Q: The target is the antitoxin HicB: MTLYTADAVRDGRWWLLTVDGVGATQSRSLKDAPDAVRGLVSAMQDVDPSTVEVTIHPQIGTDLLEHVEAARESVVRAARLQADAAAQSRAAARELLSIGLTGKDIATILDVSPQRVSQLLAS

The starting design is a 67-residue minibinder: MSAEELILRVGRGGRPRFVELAIAAVRRDPELRREAERVLRRARTPGGIEEAKAFMIKLASVEYLRQ

Predicted starting complex, target first:
């Protein structure tokens, strides 16, 4: 099993796929690119396509790549913050219960439904 | 039909860099030109289309590696 890396550059409605030292091919989509590259490697080096492992590197520019990474990081941070907020609400609900408040009072204080208080306390 | 015309026919889809590499290859190498005329002429047959596709990859790859 040999690993090959292909650079994918958008060229009109196609992706131009190049493998250094091997050659070039194309595909309509990045999803289809690994199969196209296996065909390229098989043909140029006379090997079974099933022995070819492929990684596709889309060349979309440094600025756009940075924007994509920032967006992905923002999604991760939002998910973490949401989990932290749930944990804090659970802890607050437990403390209020421990001082004798009813679930109805806890729901009012936390500004959530009584059903949500039940979920917080059952965890 | 010239090698260039056969390449354009087999590589339908506008002017992608892939087709341009293949055309450059046959313009540079008379043996590739002759082989292209043999192989790509058969692209209309079921047995010939796969050979033609593989040959297009060879042409583009030869030119890519030269650059």
């Amino acid at each position: 099993m040999t690993l090959y890396t292909a650079d994918a550059v958008r060229d009109g409605r196609w992706w131009l796929l190049t493998v250094d030292g091997v050659g070039a091919t194309q595909s309509r989509s990045l999803k289809d690119a690994p199969d196209a590259v296996r065909g390229l490697v098989s043909a140029m080096q006379d090997v079974d396509p099933s022995t070819v492992e492929v990684t596709i590197h889309p060349q979309i520019g440094t600025d756009l790549l940075e924007h994509v990474e920032a967006a992905r990081e923002s999604v991760v941070r939002a998910a973490r913050l949401q989990a932290d907020a749930a944990a804090q609400s659970r802890a607050a609900a437990r403390e209020l219960l421990s001082i004798g408040l009813t679930g109805k009072d806890i729901a009012t204080i936390l500004d959530v439904s009584p059903q949500r208080v039940s979920q917080l306390l059952a965890s | 039909m010239s090698a260039e015309e056969l390449i354009l026919r087999v590589g339908r889809g506008g002017r992608p860099r892939f087709v341009e590499l293949a055309i450059a290859a046959v313009r540079r190498d008379p043996e590739l030109r002759r082989e292209a005329e043999r192989v790509l002429r058969r692209a209309r047959t079921p047995g010939g289309i796969e050979e033609a596709k593989a040959f297009m990859i060879k042409l583009a790859s030869v030119e890519y590696l030269r650059q």

What is the site like?

A: It spans the target's strand residues D11, W14, L16, T18, V19 and V22 through Q26, loop residues G12, D20 and G21, and helical L40 and M44. All structures and outcomes here are computed predictions, with no binding measurements behind them. The starting design, our current lead, has no reliable placement on the target.

Q: Does G13E in a binder loop, with A60F in helix 4, reduce affinity for the target?

A: Yes, predicted affinity decreases. A flexible glycine becomes acidic and a small alanine becomes aromatic, but neither design docks convincingly, so contacts cannot explain the decline. Both edits are dropped.

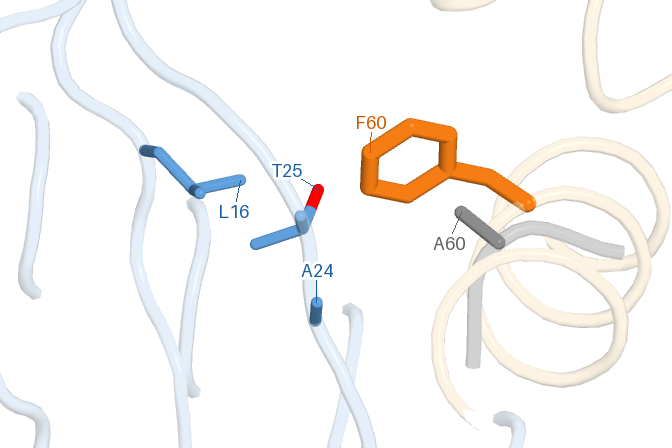
Binder edit A60F, with the old side chain gray, the new one orange, and target L16, A24 and T25 blue. Dashes in these pictures mark polar contacts in a single prediction; a bond that most other predictions lack is treated as absent in the text.

Q: What happens when the binder carries F18Y in helix 2 and L65V in helix 4?

A: Predicted binding deteriorates. The ring gains a hydroxyl and leucine gives way to a shorter, beta-branched side chain. The binder's placement stays uncertain, and the pair is discarded.

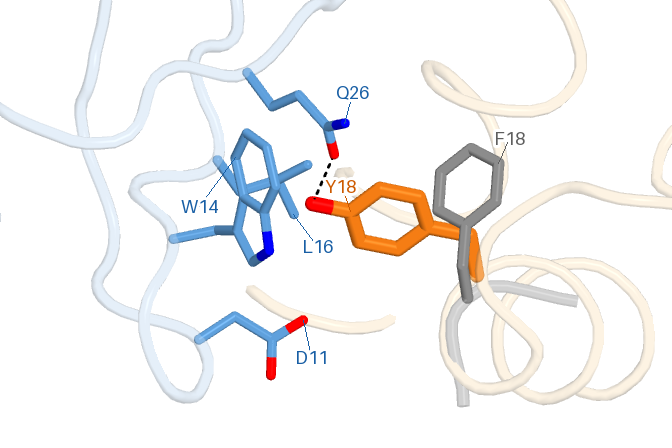
F18Y with target D11, W14, L16 and Q26, the old binder overlaid on the new pose.

Q: Would I57W and S61T, both in helix 4, tighten or loosen the grip?

A: Loosen it, according to the prediction. Both add bulk along one face of the helix, without giving the binder a definite place to sit.

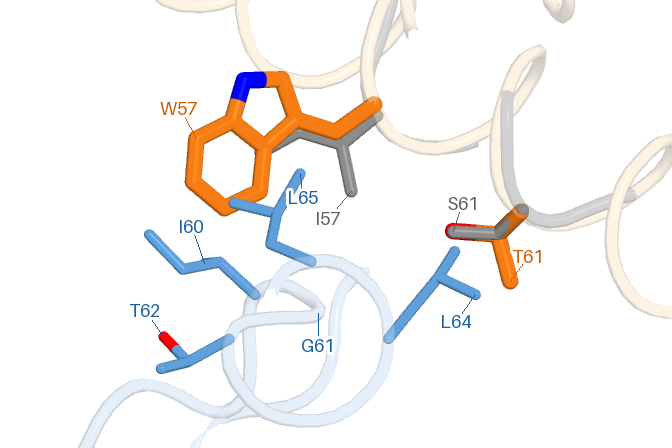
I57W and S61T with target I60, G61, T62, L64 and L65, the old binder overlaid on the new pose.

Q: Relative to the current lead, is the variant with loop edit R12L and helix 4 edit I57L tighter or looser?

A: Looser, as modelled. The loop loses a positive charge and the helix exchanges one hydrophobic shape for another. No dependable interface shows which matters.

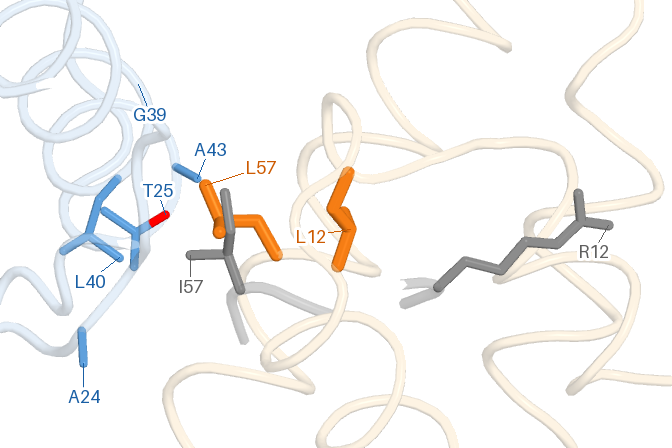
I57L and R12L with target A24, T25, G39, L40 and A43.

Q: What would you anticipate from Y64H in helix 4?

A: A decline in predicted binding. Histidine offers a smaller, more polar ring, though with docking unresolved, lost hydrophobic contact is only a guess.

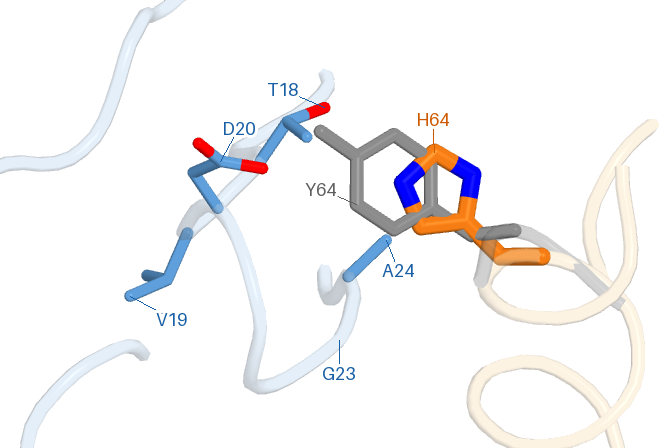
Y64H with target T18, V19, D20, G23 and A24.

Q: Is binding better after F18Q and L21I in helix 2, or not?

A: No, it's predicted to be worse. An aromatic ring becomes a polar amide, and isoleucine generally suits helices less than leucine does. The pose is too uncertain to separate their effects.

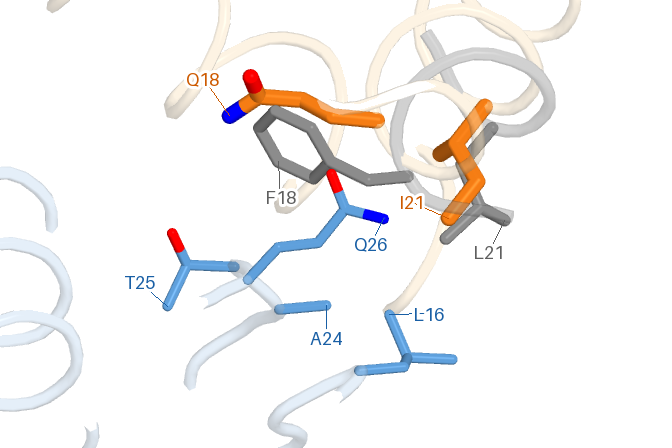
F18Q and L21I with target L16, A24, T25 and Q26.

Q: Does L65P reduce the binder's affinity?

A: Yes, computed affinity falls. Proline may disturb the end of helix 4, but there are no trustworthy contacts to explain the result.

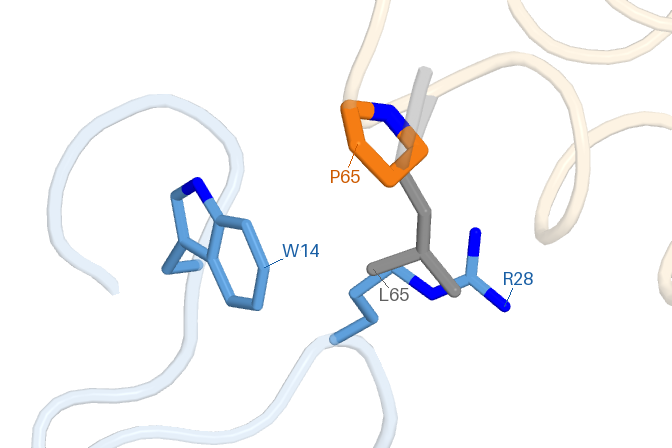
L65P with target W14 and R28, the old binder overlaid on the new pose.

Q: What happens to binding with S61L?

A: It is expected to deteriorate. A small hydrogen-bonding side chain in helix 4 becomes larger and nonpolar, and the binder still finds no clear position.

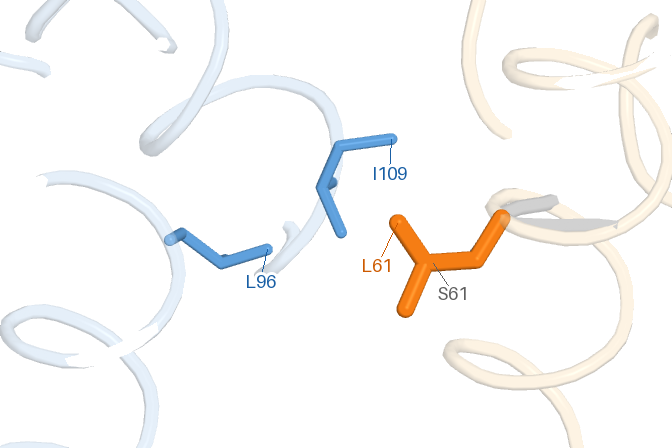
S61L with target L96 and I109, the old binder overlaid on the new pose.

Q: Would R17T in helix 2, with K58F in helix 4, tighten or loosen the grip?

A: Loosen it, in the prediction. Two positive side chains give way to a small polar one and an aromatic one, with no credible interface to interpret. The starting design remains the current lead.

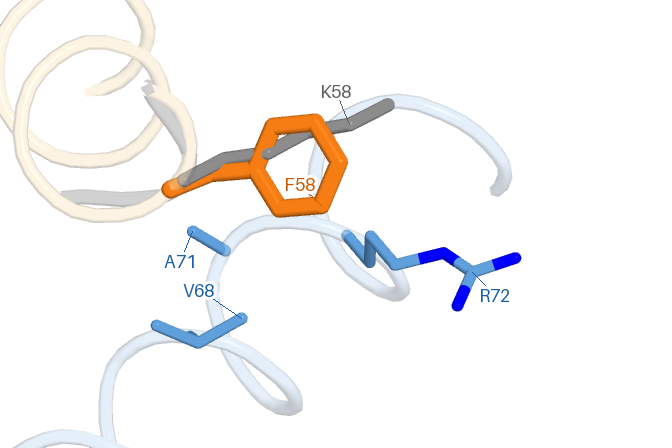
K58F with target V68, A71 and R72, the old binder overlaid on the new pose.

Q: Is the variant with F18Y alone a tighter or a looser binder?

A: Far tighter, as modelled. The previously unplaced binder now docks clearly, with Y18 against target A24, T25 and Q26. Tyrosine plausibly suits this partly polar strand by combining a flat ring with a polar tip, although no hydrogen bond from that hydroxyl is evident. The contrast with the earlier F18Y and L65V pair points to valine as the liability there. F18Y is carried forward in the current lead.

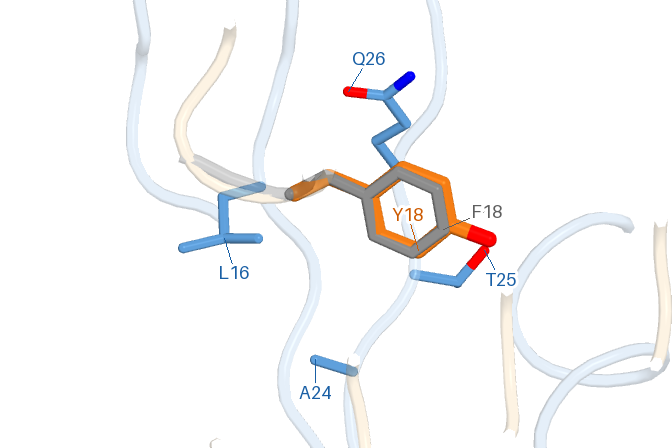
F18Y with target L16, A24, T25 and Q26.

Q: What would you anticipate from G14W in the binder's loop?

A: A large decline in predicted binding. Binder G14 has no consistent contact with the target, yet with tryptophan the docking becomes unreliable. The loop may need glycine's flexibility or small size.

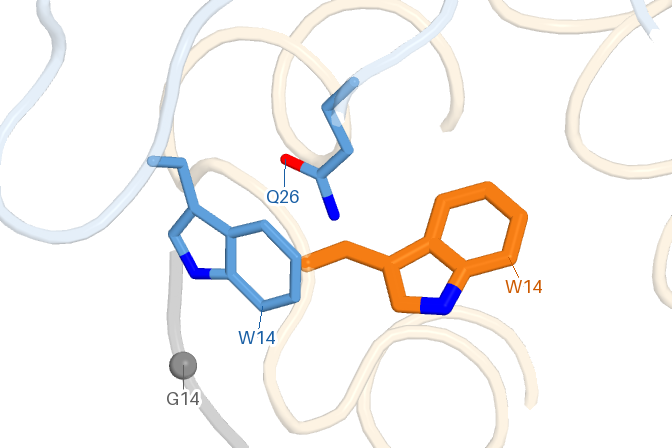
G14W with target W14 and Q26, the variant overlaid on the earlier design's pose.

Q: Is binding better after R17K, or not?

A: No, it's predicted to be much worse. In the current lead, R17 rests against target L16 and makes a backbone hydrogen bond to target D11. Lysine keeps the charge, but the defined pose disappears, so positive charge alone apparently isn't what this position supplies.

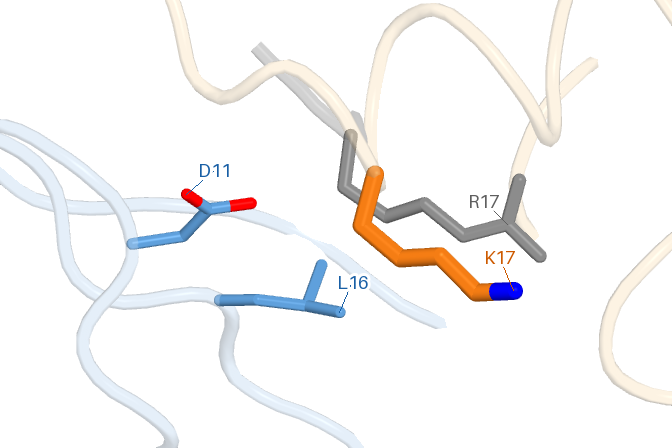
R17K with target D11 and L16.

Q: Does R17K together with Y18I reduce affinity?

A: Yes, modelled affinity drops sharply. Besides altering the residue that meets target D11 and L16, this removes the ring lying on target A24, T25 and Q26. No convincing pose remains. Since R17K is damaging alone, isoleucine's share is unclear.

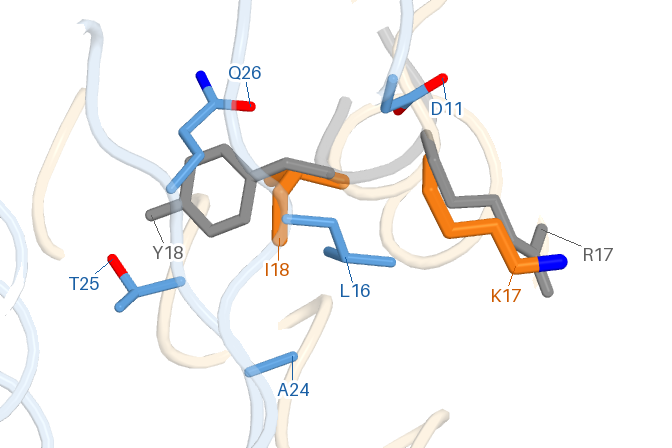
Y18I and R17K with target D11, L16, A24, T25 and Q26.

Q: What happens when helix 4 carries A54E and S61D?

A: Predicted binding deteriorates greatly. Binder A54 only grazes target A43, whereas S61 nestles against target G23 and M44 and hydrogen-bonds to the backbone of A24. The variant loses its clear placement. Burying a carboxylate in serine's spot could be costly, but the edits aren't separated.

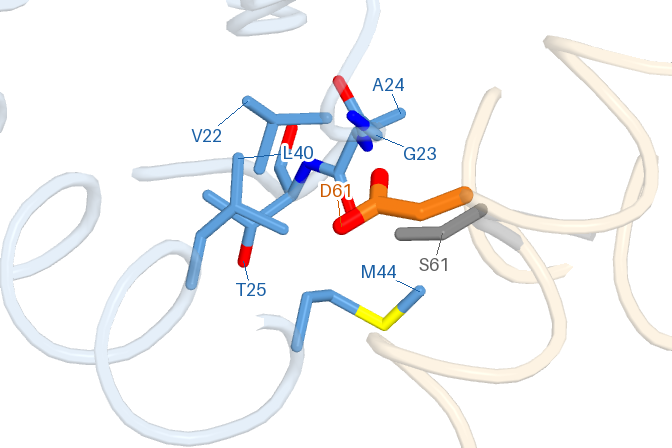
S61D with target G23, A24, L40 and M44, the variant overlaid on the earlier design's pose.

Q: Would Y18Q tighten or loosen the grip?

A: Loosen it considerably, by the prediction. The ring's packing along target A24, T25 and Q26 gives way to a backbone hydrogen bond to Q26. Binder R15 gains a hydrogen bond to that residue's backbone. Binder R17 gains a salt bridge with target D11 and contact with Q26, while losing its backbone bond to D11 and its contact with L16. The new polar interactions apparently don't repay what is lost. The current lead still carries only F18Y.

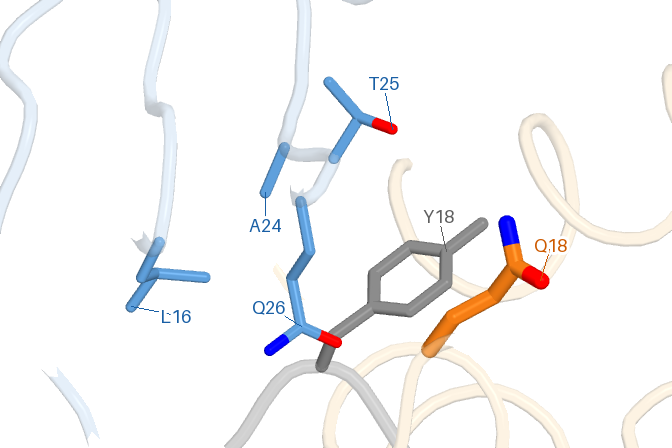
Y18Q with target L16, A24, T25 and Q26.

Q: Relative to the current lead, is the R15S and R17A variant tighter or looser?

A: Tighter, as computed. In the binder's loop, R15 has no persistent contact, while S15 touches and hydrogen-bonds to target D11 and makes a backbone hydrogen bond to target Q26. A17 keeps the backbone bond to D11 but gives up arginine's contact with target L16.

Their neighbours adjust too. Binder G13 gains a backbone hydrogen bond to target W14, P16 shifts from target W14 to D11, and Y18 trades target A24 for L16. Smaller side chains may let this segment fit the strands more closely, though neither edit can be credited alone. Both join F18Y in the current lead.

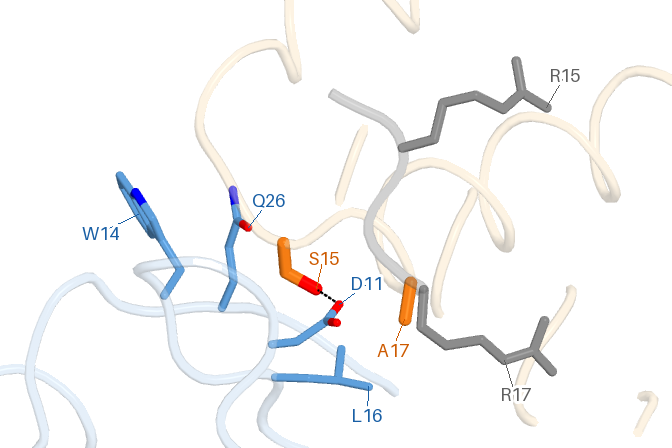
R15S and R17A with target D11, W14, L16 and Q26, the old binder overlaid on the new pose.

Q: What would you anticipate from S15T with L21F?

A: A steep decline in modelled binding. T15 touches target D11, W14, W15 and L16, keeps the backbone bond to Q26 and adds a further hydrogen bond there, but lacks serine's hydrogen bond to D11. Binder L21 only brushes target A24, and F21 only brushes L16 and A24. The lost bond or the added bulk could be responsible. Neither edit is kept.

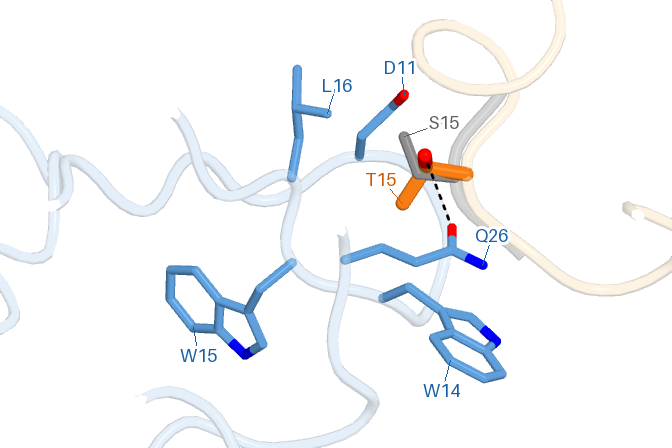
S15T with target D11, W14, W15, L16 and Q26.

Q: Is binding better after L65Y, or not?

A: No, it's predicted to be far worse. Binder L65 lies against target G21 and V22, while tyrosine retains only G21. Taken with the valine and proline variants, this suggests that leucine's particular shape suits the position.

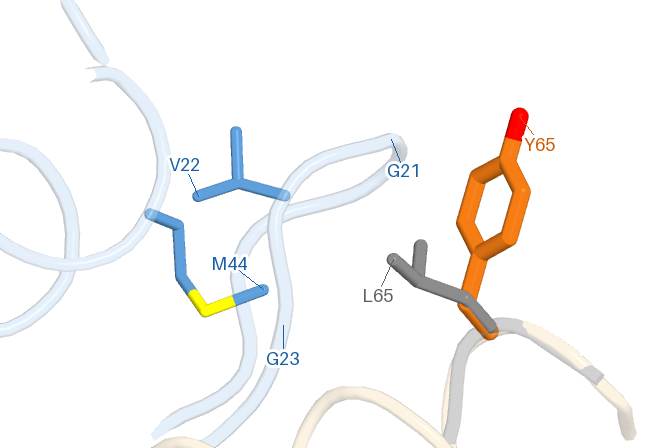
L65Y with target G21, V22, G23 and M44.

Q: Does S15Y with I57Y reduce affinity?

A: Yes, predicted affinity falls a long way. Large rings replace the serine bonded to target D11 and Q26 and the isoleucine resting on target L40, and the binder no longer docks reliably. Crowding at either position is plausible, and both edits are dropped.

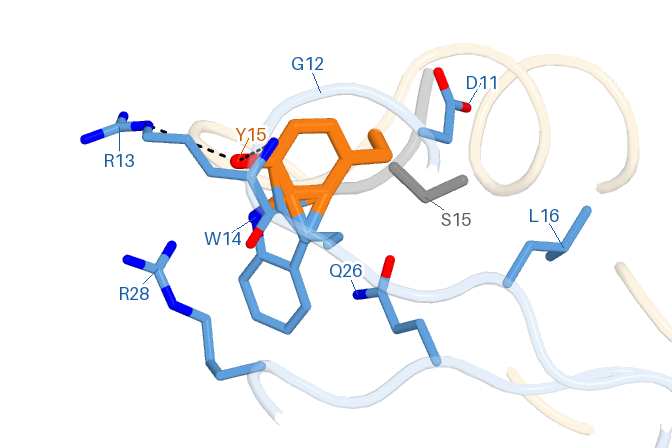
S15Y with target D11, G12, W14, L16 and Q26.

Q: Which design is best overall?

A: The one carrying R15S, R17A and F18Y, which has a confidently modelled interface and is predicted to bind far better than the start: MSAEELILRVGRGGSPAYVELAIAAVRRDPELRREAERVLRRARTPGGIEEAKAFMIKLASVEYLRQ

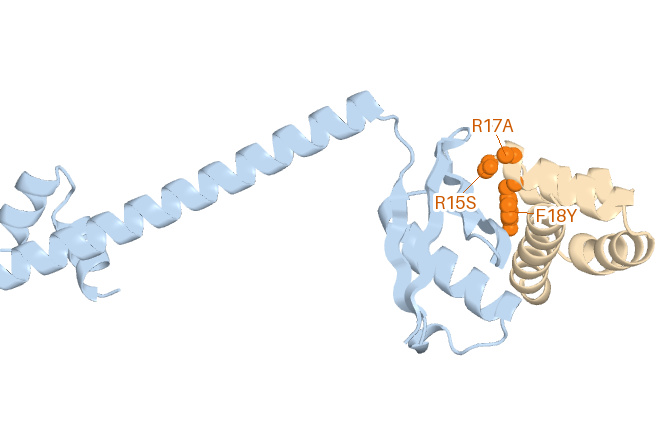
The whole final complex, with the target pale blue, the binder pale orange, and side chains that differ from the start as orange spheres.

Q: What does this target want from a binder?

A: The predictions favor two contact regions. In the binder's loop and helix 2, they favor tyrosine at 18 against target L16, T25 and Q26, along with a small pair: serine at 15 to hydrogen-bond with target D11, and alanine at 17. Binder P16 also meets D11, while backbone hydrogen bonds link binder G13, S15 and A17 to target W14, Q26 and D11, respectively.

In helix 4, they favor the original residues: hydrophobic I57 on target L40, small polar S61 bonded to the target's A24 backbone, aromatic Y64 over target T18, G23 and A24, and aliphatic L65 on target G21 and V22.

They disfavor tryptophan at binder position 14, lysine at 17, and the replacements tried for Y18, S61, Y64 and L65. Extra bulk at 15 or 57 also looks unfavorable, though that evidence comes only from paired edits.